A binder for this site on antibiotic biosynthesis monooxygenase, from the Bacteroidota/Chlorobiota group, faces a mixed chemical problem. Two helices and a neighbouring loop present small and branched hydrophobic side chains among acidic and basic ones. The binder, a nanobody, has to cover nonpolar surface while leaving each nearby charge with either water or a suitable partner.

Target sequence: MGSPLVRIVRLTLRPDAVDAFREIFEKAAPVIRSSPGCISLELWADARFPNIVTTHSRWENAEALEHYRSSPFFRQTWARTKTLFAAPPFAASHVVAG

Starting nanobody: QVQLVESGGGLVQAEGSLRLSCLVSGDTSLAIFMGWYRQAPGKQREFVARIFWDGSTKYADSVRGRFTISKDNSKKTLYLQMGSLQPEDTAVYYCRLYAAGNYWGQGTQVTVSS

Co-folded model of the target and the binder:
Amino acid sequence: MGSPLVRIVRLTLRPDAVDAFREIFEKAAPVIRSSPGCISLELWADARFPNIVTTHSRWENAEALEHYRSSPFFRQTWARTKTLFAAPPFAASHVVAG
Amino acid sequence: QVQLVESGGGLVQAEGSLRLSCLVSGDTSLAIFMGWYRQAPGKQREFVARIFWDGSTKYADSVRGRFTISKDNSKKTLYLQMGSLQPEDTAVYYCRLYAAGNYWGQGTQVTVSS
Repeated sequence: MGSPLVRIVRLTLRPDAVDAFREIFEKAAPVIRSSPGCISLELWADARFPNIVTTHSRWENAEALEHYRSSPFFRQTWARTKTLFAAPPFAASHVVAG
Repeated sequence: QVQLVESGGGLVQAEGSLRLSCLVSGDTSLAIFMGWYRQAPGKQREFVARIFWDGSTKYADSVRGRFTISKDNSKKTLYLQMGSLQPEDTAVYYCRLYAAGNYWGQGTQVTVSS
């Protein structure tokens, strides 16, 4: 009804870690999509650099996102994902403004 | 640091079986996968099998149905059970652990004679 919360997470992976990240995402995506209040989840690869990836997710509200982000599943998944980084991640939440 | 030591290679007749072992030392709690790769003379190293943190497995098409990857966490050992061996399976087999670091063992020779 109103504007959902849009969560953007951009990762710079080690060049050799792209396939490993795709395995993590493949296994995690169904669980994330089933989280209460998750509307959608996509994985974007940078058009030029395959090791730069973005997750784009939409949530009914900030409480739904925070519930997922405080889950044991999120903590375990993020701990593994962090081992693949070549640079600090960017993450931010947005509302649709136009 | 993580260290990997393969064993169990050797000479075996075609259609025979062999089990490779890879003893793992160090902290593996955040590993994405462990796996087996092989390199025949004059060829590039190729994927054979891997086992992920959730227990799921993947196999190269050339070994599917003949090879089984498994691990025993209490023994800190990764296994590759190889059945129905053929001469084209002849290679040096390498154990791999993938995490923050990318760790390889020294390799163990498998030779399948006709």

Numbering runs sequentially along each chain, rather than following an antibody scheme. All structures and outcomes here are computed, with a modelled interface score judging each trial in place of an experiment. Each trial alters the template, meaning the best design so far, and is compared with it.

## Trial 1: Position 32

The binder change Ile32→Gln in CDR1 is predicted to weaken binding greatly. Ile32 rests against the target's Arg80, whose long stem offers nonpolar surface despite its charged tip. With glutamine, the model cannot place the nanobody reliably. A polar amide may be a poor substitute for a branched hydrocarbon here, although there is no dependable structure to confirm it.

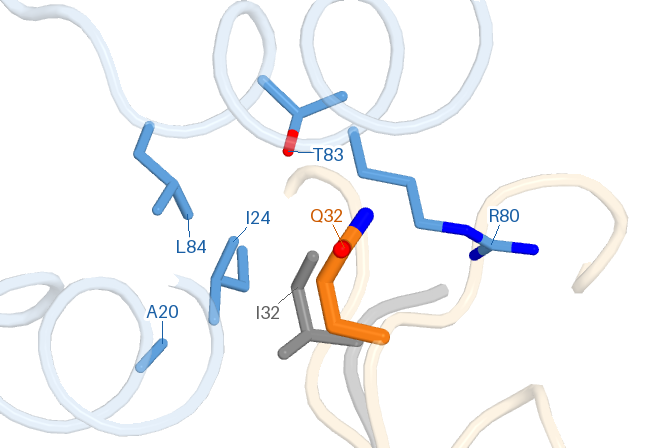
Ile32→Gln near target Ala20, Ile24 and Arg80, with the old side chain gray, the new one orange and target residues blue. Here and below, any dashes link polar atoms that lie close in one sampled model; the text counts only contacts that most of the models share.

## Trial 2: Positions 53 and 99

With Trp53→Glu/Ala99→Ser, predicted affinity falls sharply. In the template, CDR2's Trp53 lies against target Ile24, Lys27 and Arg80, while CDR3's Ala99 hydrogen-bonds through its backbone to target Arg14. The variant has no trustworthy pose. Glutamate could complement the basic residues but lacks the broad ring, a plausible cost that cannot be separated from the effect of serine.

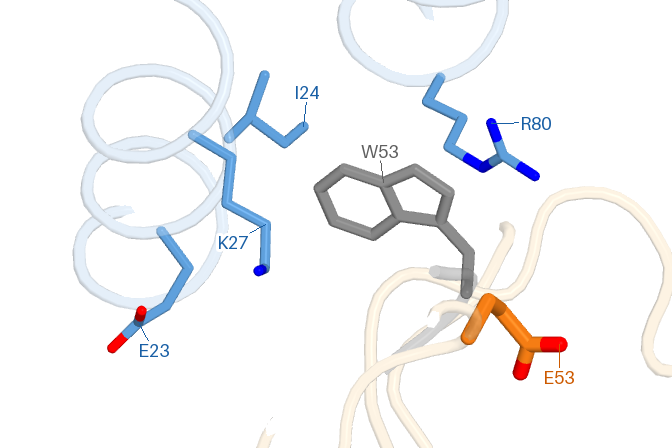
Trp53→Glu beside target Glu23, Ile24, Lys27 and Arg80.

## Trial 3: Position 98

Tyr98→Val in CDR3 makes predicted binding much stronger. The tyrosine hydrogen-bonds to target Arg14 and the backbone of Asp16, and touches Ala17 and Ala20. Valine keeps only the Ala20 contact.

Elsewhere, the binder's Ile32 and Phe33 now reach target Ala20 and its Arg50 forms a salt bridge with target Glu23, although its Asp54 stops packing against target Lys27. The smaller side chain probably lets the nanobody settle better on the helix, which shows how a residue with good contacts of its own can hinder its neighbours. This variant becomes the template.

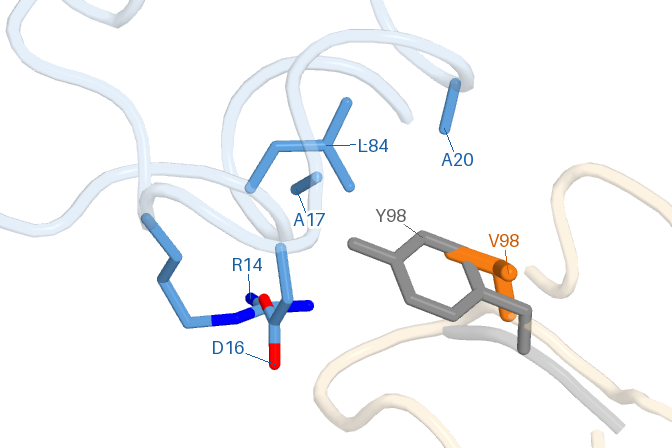
Tyr98→Val with target Arg14, Asp16, Ala17 and Ala20.

## Trial 4: Positions 52 and 102

The pair Phe52→Lys/Asn102→Arg is far inferior by the score. The binder's Phe52, in CDR2, lies against target Glu23 and Lys27, and its Asn102, in CDR3, touches target Asp16. Both new side chains are positive and replace neighbours of an acid, yet no convincing complex emerges. Nearby opposite charges do not guarantee a salt bridge, and either change could be responsible.

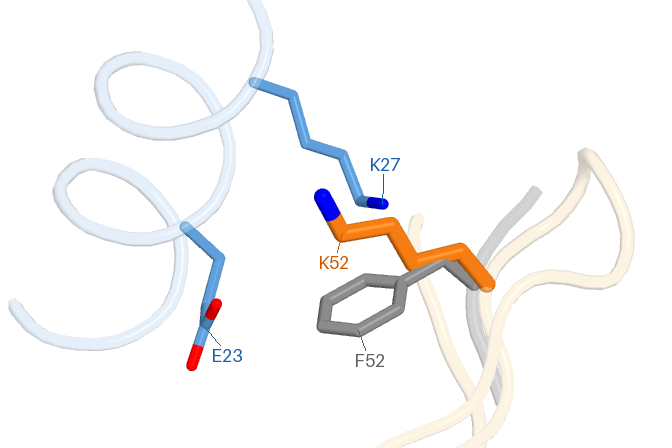
Phe52→Lys near target Glu23 and Lys27, with the variant laid onto the earlier design's pose.

## Trial 5: Position 53

Trp53→Gln alone is predicted to bind much worse. The tryptophan's contacts with target Ile24, Lys27 and Arg80 give way to an uncertain placement of the whole binder. Because glutamine is neutral, the loss needs no added charge to explain it. More likely, the large indole ring matters as a cover for the isoleucine and the stems of the two basic residues.

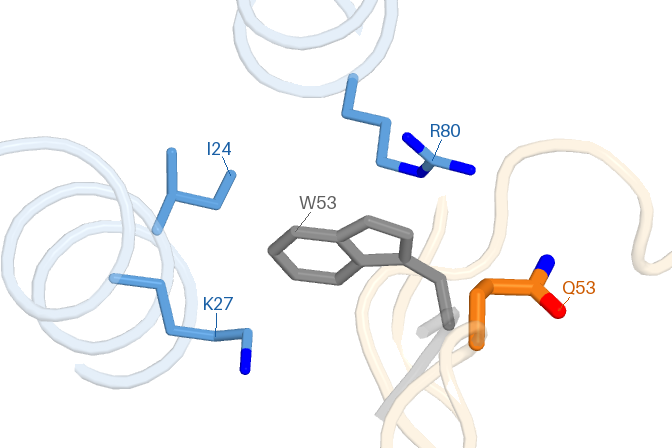
Trp53→Gln facing target Ile24, Lys27 and Arg80.

## Trial 6: Position 100

Predicted affinity drops steeply with Ala100→Asp in CDR3. Alanine's backbone hydrogen-bonds to target Arg14, but the variant docks differently, with the aspartate against target Phe73. An acid might seem a natural partner for arginine, but the original bond uses the main chain and says little about where a side chain points. Why the binder moves is unclear.

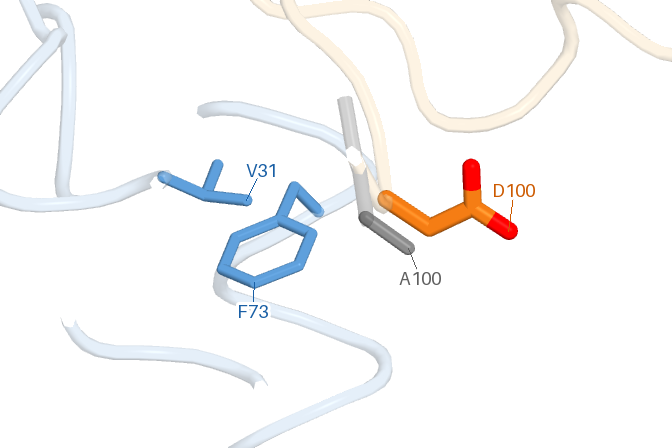
Ala100→Asp near target Val31 and Phe73, with the old binder laid onto the new pose.

## Trial 7: Positions 32 and 100

Ile32→Leu/Ala100→Ser leaves predicted binding far weaker. The binder's Ile32 now meets target Ala20, Ile24 and Arg80; leucine trades Ala20 for Leu84. Serine preserves the backbone bond to target Arg14. The binder's Ala99 gains a backbone bond to target Thr83, but its Arg96 and Asn102 both let go of target Asp16. The interface seems to shift, though this trial cannot say which change drives it.

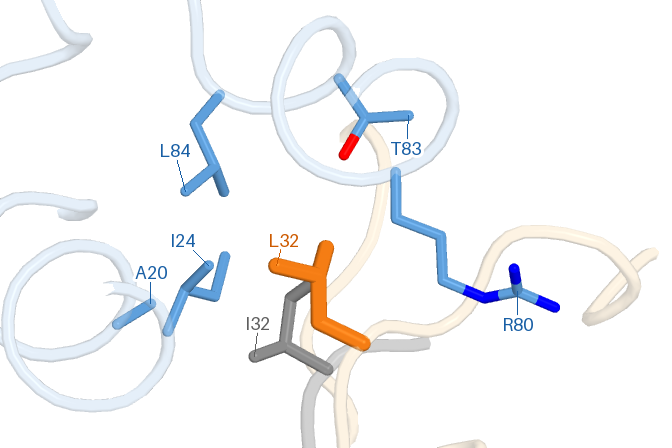
Ile32→Leu among target Ala20, Ile24, Arg80 and Leu84.

## Trial 8: Position 102

By the score, Asn102→Tyr is greatly inferior to the template. Tyrosine retains asparagine's contact with target Asp16 and adds a hydrogen bond to its backbone. The binder's Ser29 and Ala31 gain backbone bonds to target Arg80, and its Ile32 reaches target Leu84.

However, binder Ile32 and Phe33 lose target Ala20, and binder Arg96 loses its bond to the Asp16 backbone. The bulky ring may lever the nanobody away from the packing gained in trial 3, at a cost that the new hydrogen bonds do not repay.

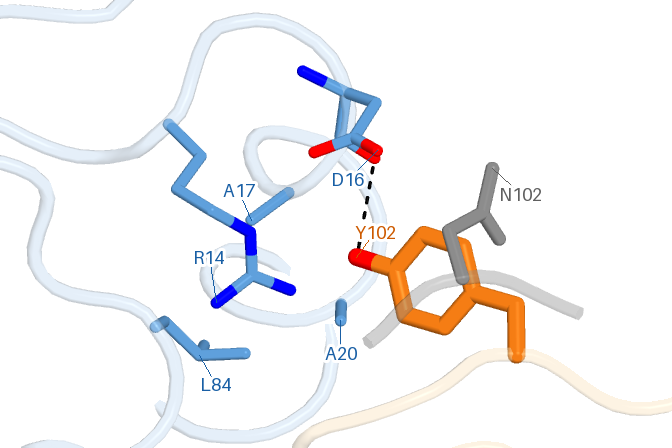
Asn102→Tyr beside target Arg14, Asp16, Ala17 and Ala20.

## Trial 9: Positions 30 and 53

Leu30→Pro/Trp53→Tyr is predicted to weaken binding severely. CDR1's Leu30 touches target Thr83, and CDR2's Trp53 spans target Ile24, Lys27 and Arg80. No reliable docking is found after the changes. Proline restricts the backbone and tyrosine offers a smaller ring, so either might disturb the fit. Whether tyrosine alone would serve remains open.

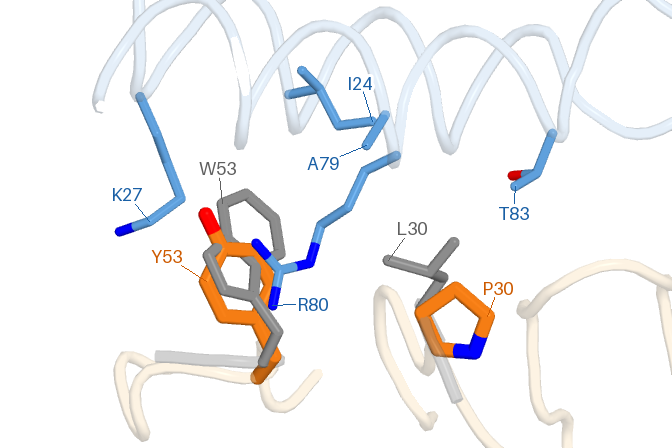
Leu30→Pro/Trp53→Tyr with target Ile24, Lys27, Ala79, Arg80 and Thr83.

## Trial 10: Positions 31 and 100

Predicted affinity rises with Ala31→Phe/Ala100→Lys. In CDR1, Ala31 only grazes target Arg80, whereas Phe31 hydrogen-bonds to it through the backbone. In CDR3, Lys100 keeps alanine's backbone bond to target Arg14. Neither new side chain makes an evident contact, so the benefit may come from how the loops are held, and the credit cannot be divided. Both changes enter the template.

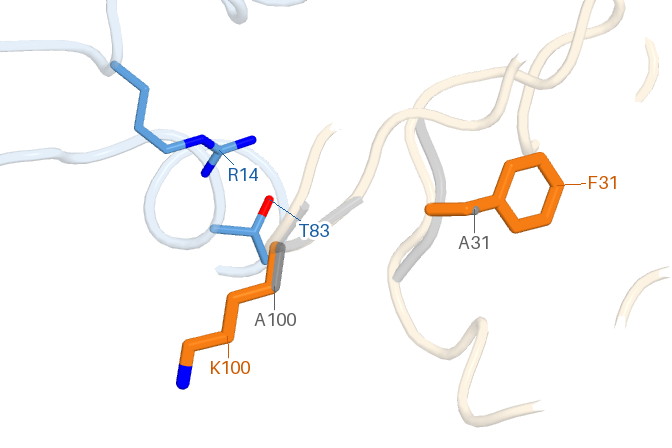
Ala31→Phe/Ala100→Lys, shown with target Arg14 and Thr83.

## Trial 11: Position 58

With Lys58→Tyr in CDR2, the nanobody is predicted to bind far worse. Lys58 lies against target Glu23 and forms salt bridges with both Glu23 and Glu26. The tyrosine variant yields no dependable pose. These glutamates sit about a helical turn apart, and a flexible, positive side chain probably serves them in a way that a neutral ring cannot.

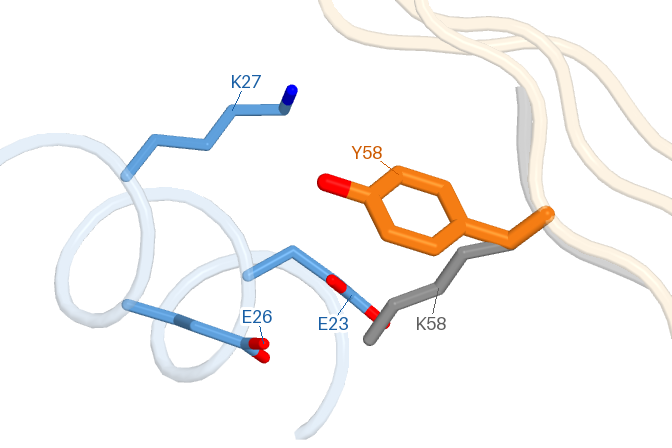
Lys58→Tyr near target Glu23, Glu26 and Lys27, with the variant laid onto the earlier design's pose.

## Trial 12: Position 33

Predicted binding is weaker after Phe33→Leu in CDR1. Phenylalanine touches target Ala20 and Glu23, while leucine reaches only Ala20. Both side chains are hydrophobic, so the difference likely lies in reach and shape, with the flat ring covering more of the helix.

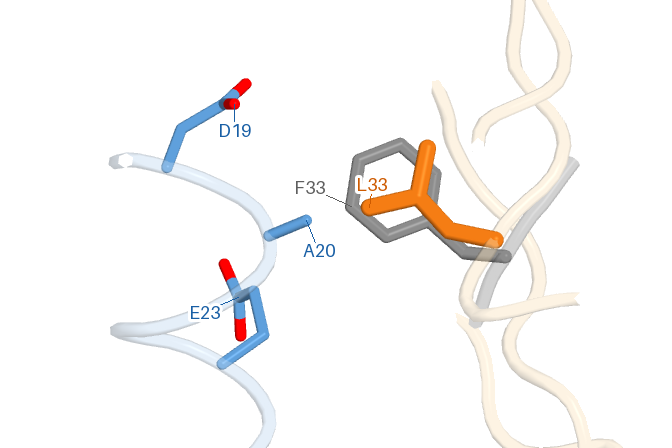
Phe33→Leu opposite target Asp19, Ala20 and Glu23.

## Trial 13: Position 53

Trp53→Asp brings a large fall in predicted affinity. Aspartate forms a salt bridge with target Arg80, but gives up tryptophan's packing against Ile24, Lys27 and Arg80. The binder's Lys100 also meets target Thr83, while its Ala99 loses the backbone bond to target Arg14. Together with the glutamine result, this suggests that broad nonpolar coverage is worth more here than a charge pair.

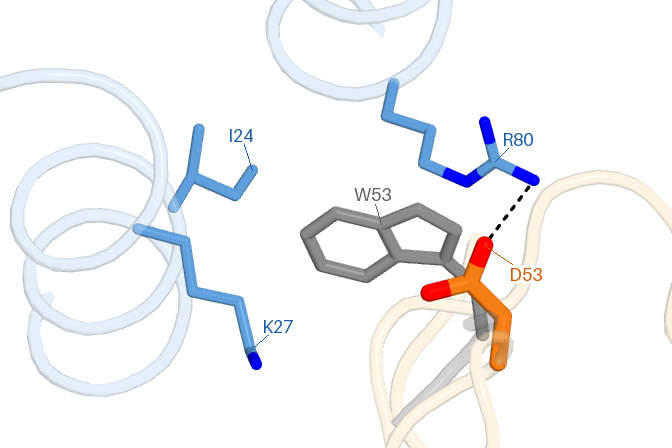
Trp53→Asp with target Ile24, Lys27 and Arg80.

## Trial 14: Position 32

On its own, Ile32→Leu is predicted to bind much worse. As in trial 7, leucine keeps target Ile24 and Arg80 but exchanges Ala20 for Leu84. Binder Phe52 gains target Ile24, and binder Ala99 bonds to target Thr83. Meanwhile, the binder loses the packing of Leu30 on target Thr83, the packing of Lys58 on target Glu23 and the bond from Arg96 to target Asp16.

Leucine is therefore enough to cause a large predicted loss without the serine at position 100. Since it is an isomer of isoleucine, the position of the branch appears to matter.

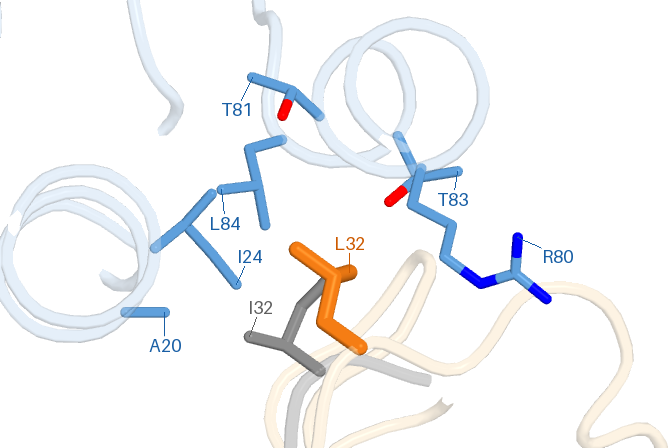
Ile32→Leu surrounded by target Ala20, Ile24, Arg80, Thr83 and Leu84.

## Trial 15: Positions 52 and 56

Changing CDR2 by Phe52→Ile/Ser56→Gln gives a design that is far inferior by the score. The binder's Phe52 rests on target Glu23 and Lys27, and its Ser56 hydrogen-bonds to that same lysine. The variant cannot be positioned with confidence. Isoleucine lacks the flat face and glutamine moves the polar group farther out, so either could spoil the fit around Lys27.

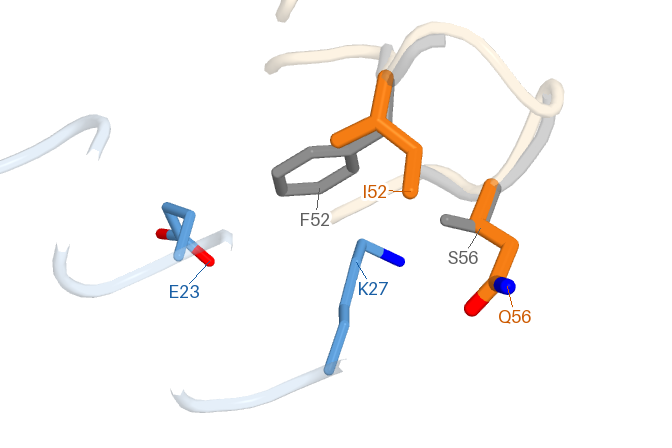
Phe52→Ile/Ser56→Gln near target Glu23 and Lys27, with the variant laid onto the earlier design's pose.

## Trial 16: Position 31

Phe31→Glu in CDR1 is predicted to weaken binding. The backbone bond to target Arg80 survives, and glutamate adds no salt bridge. Binder Ile32 gains target Leu84, and the backbone bond of binder Ala99 switches from target Arg14 to Thr83. Phenylalanine is preferred, perhaps through an indirect effect on the loops, since the contacts at position 31 do not explain the difference.

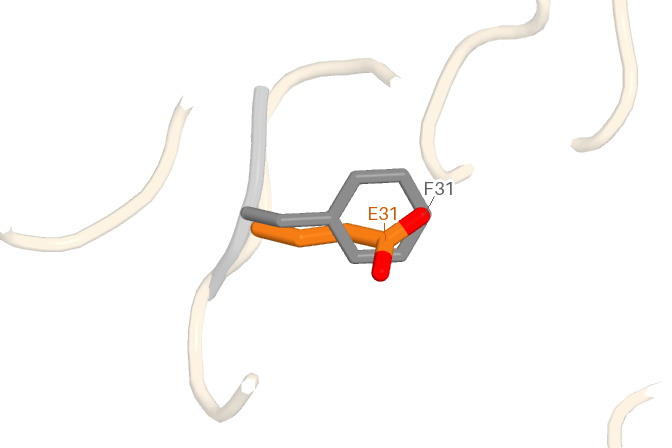
Phe31→Glu, with no target residue close enough to be drawn.

## Trial 17: Position 30

Predicted affinity falls with Leu30→Thr in CDR1. Leucine lies along target Ala79, Arg80 and Thr83, whereas the shorter, more polar threonine makes no lasting contact. Binder Phe31 also loses its bond to target Arg80, and binder Ile32 its contact with target Ala20. Leucine thus seems to steady the loop as well as covering the helix.

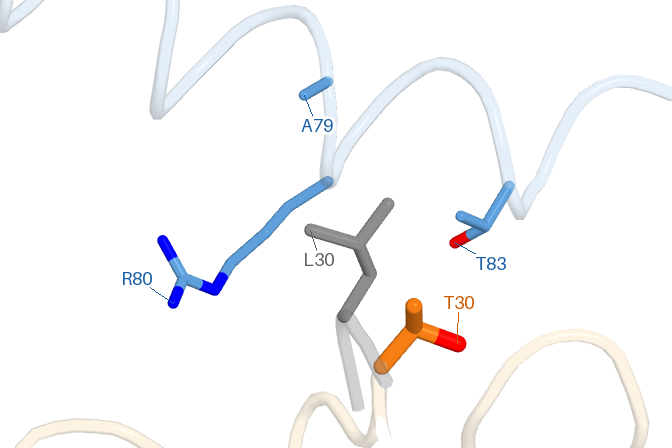
Leu30→Thr beside target Ala79, Arg80 and Thr83.

## Trial 18: Position 99

Ala99→Gly in CDR3 is predicted to strengthen binding. Glycine keeps the backbone hydrogen bond to target Arg14, and the binder's neighbouring Lys100 now rests against target Thr83. Removing the methyl group may relieve crowding or allow a backbone conformation that suits both contacts. The change is carried forward.

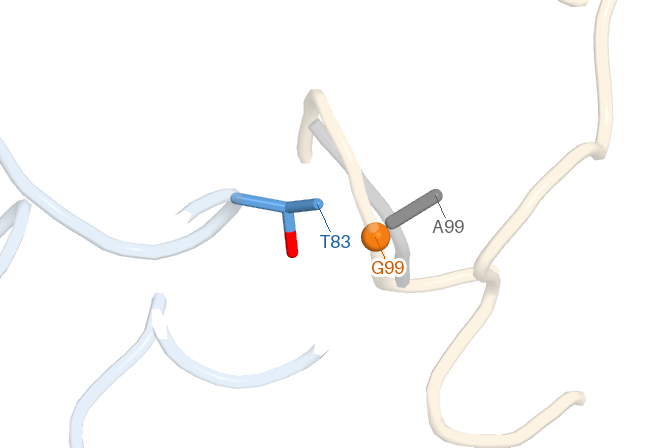
Ala99→Gly, shown with target Thr83.

## The resulting design

The best design overall carries Ala31→Phe/Tyr98→Val/Ala99→Gly/Ala100→Lys. Its predicted binding is much stronger than that of the starting nanobody, and its interface is modelled with confidence.

Final sequence: QVQLVESGGGLVQAEGSLRLSCLVSGDTSLFIFMGWYRQAPGKQREFVARIFWDGSTKYADSVRGRFTISKDNSKKTLYLQMGSLQPEDTAVYYCRLVGKGNYWGQGTQVTVSS

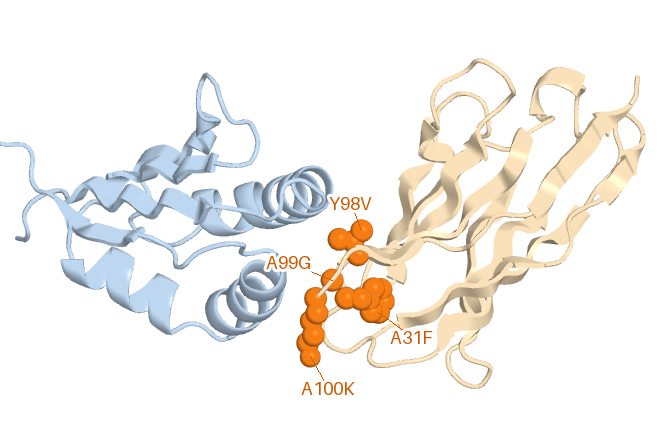
The final complex, with the target pale blue, the binder pale orange and side chains that differ from the start as orange spheres.

## What this target wants

The predictions favor closely fitted hydrophobic side chains over target Ala20, Ile24 and the stems of Lys27 and Arg80. On the binder, that means tryptophan at 53, isoleucine at 32, leucine at 30 and phenylalanine at 33. Phenylalanine at 31 appears to help indirectly, and Phe52 is worth retaining, although it is only replaced in paired changes.

Around this patch, the models favor a positive binder Lys58 for target Glu23 and Glu26. Binder Arg50 also pairs with target Glu23, Arg96 with target Asp19, and Asp54 and Ser56 with target Lys27, but none of these is tested alone.

In CDR3, the predictions favor compact residues: valine at 98, glycine at 99 and asparagine at 102, with the backbone of Gly99 and Lys100 bonding to target Arg14. They argue against tyrosine at 98, 102 or 58, acids at 31, 53 or 100, and polar replacements within the hydrophobic patch. Above all, they discourage giving up well-fitted packing for an extra hydrogen bond or salt bridge.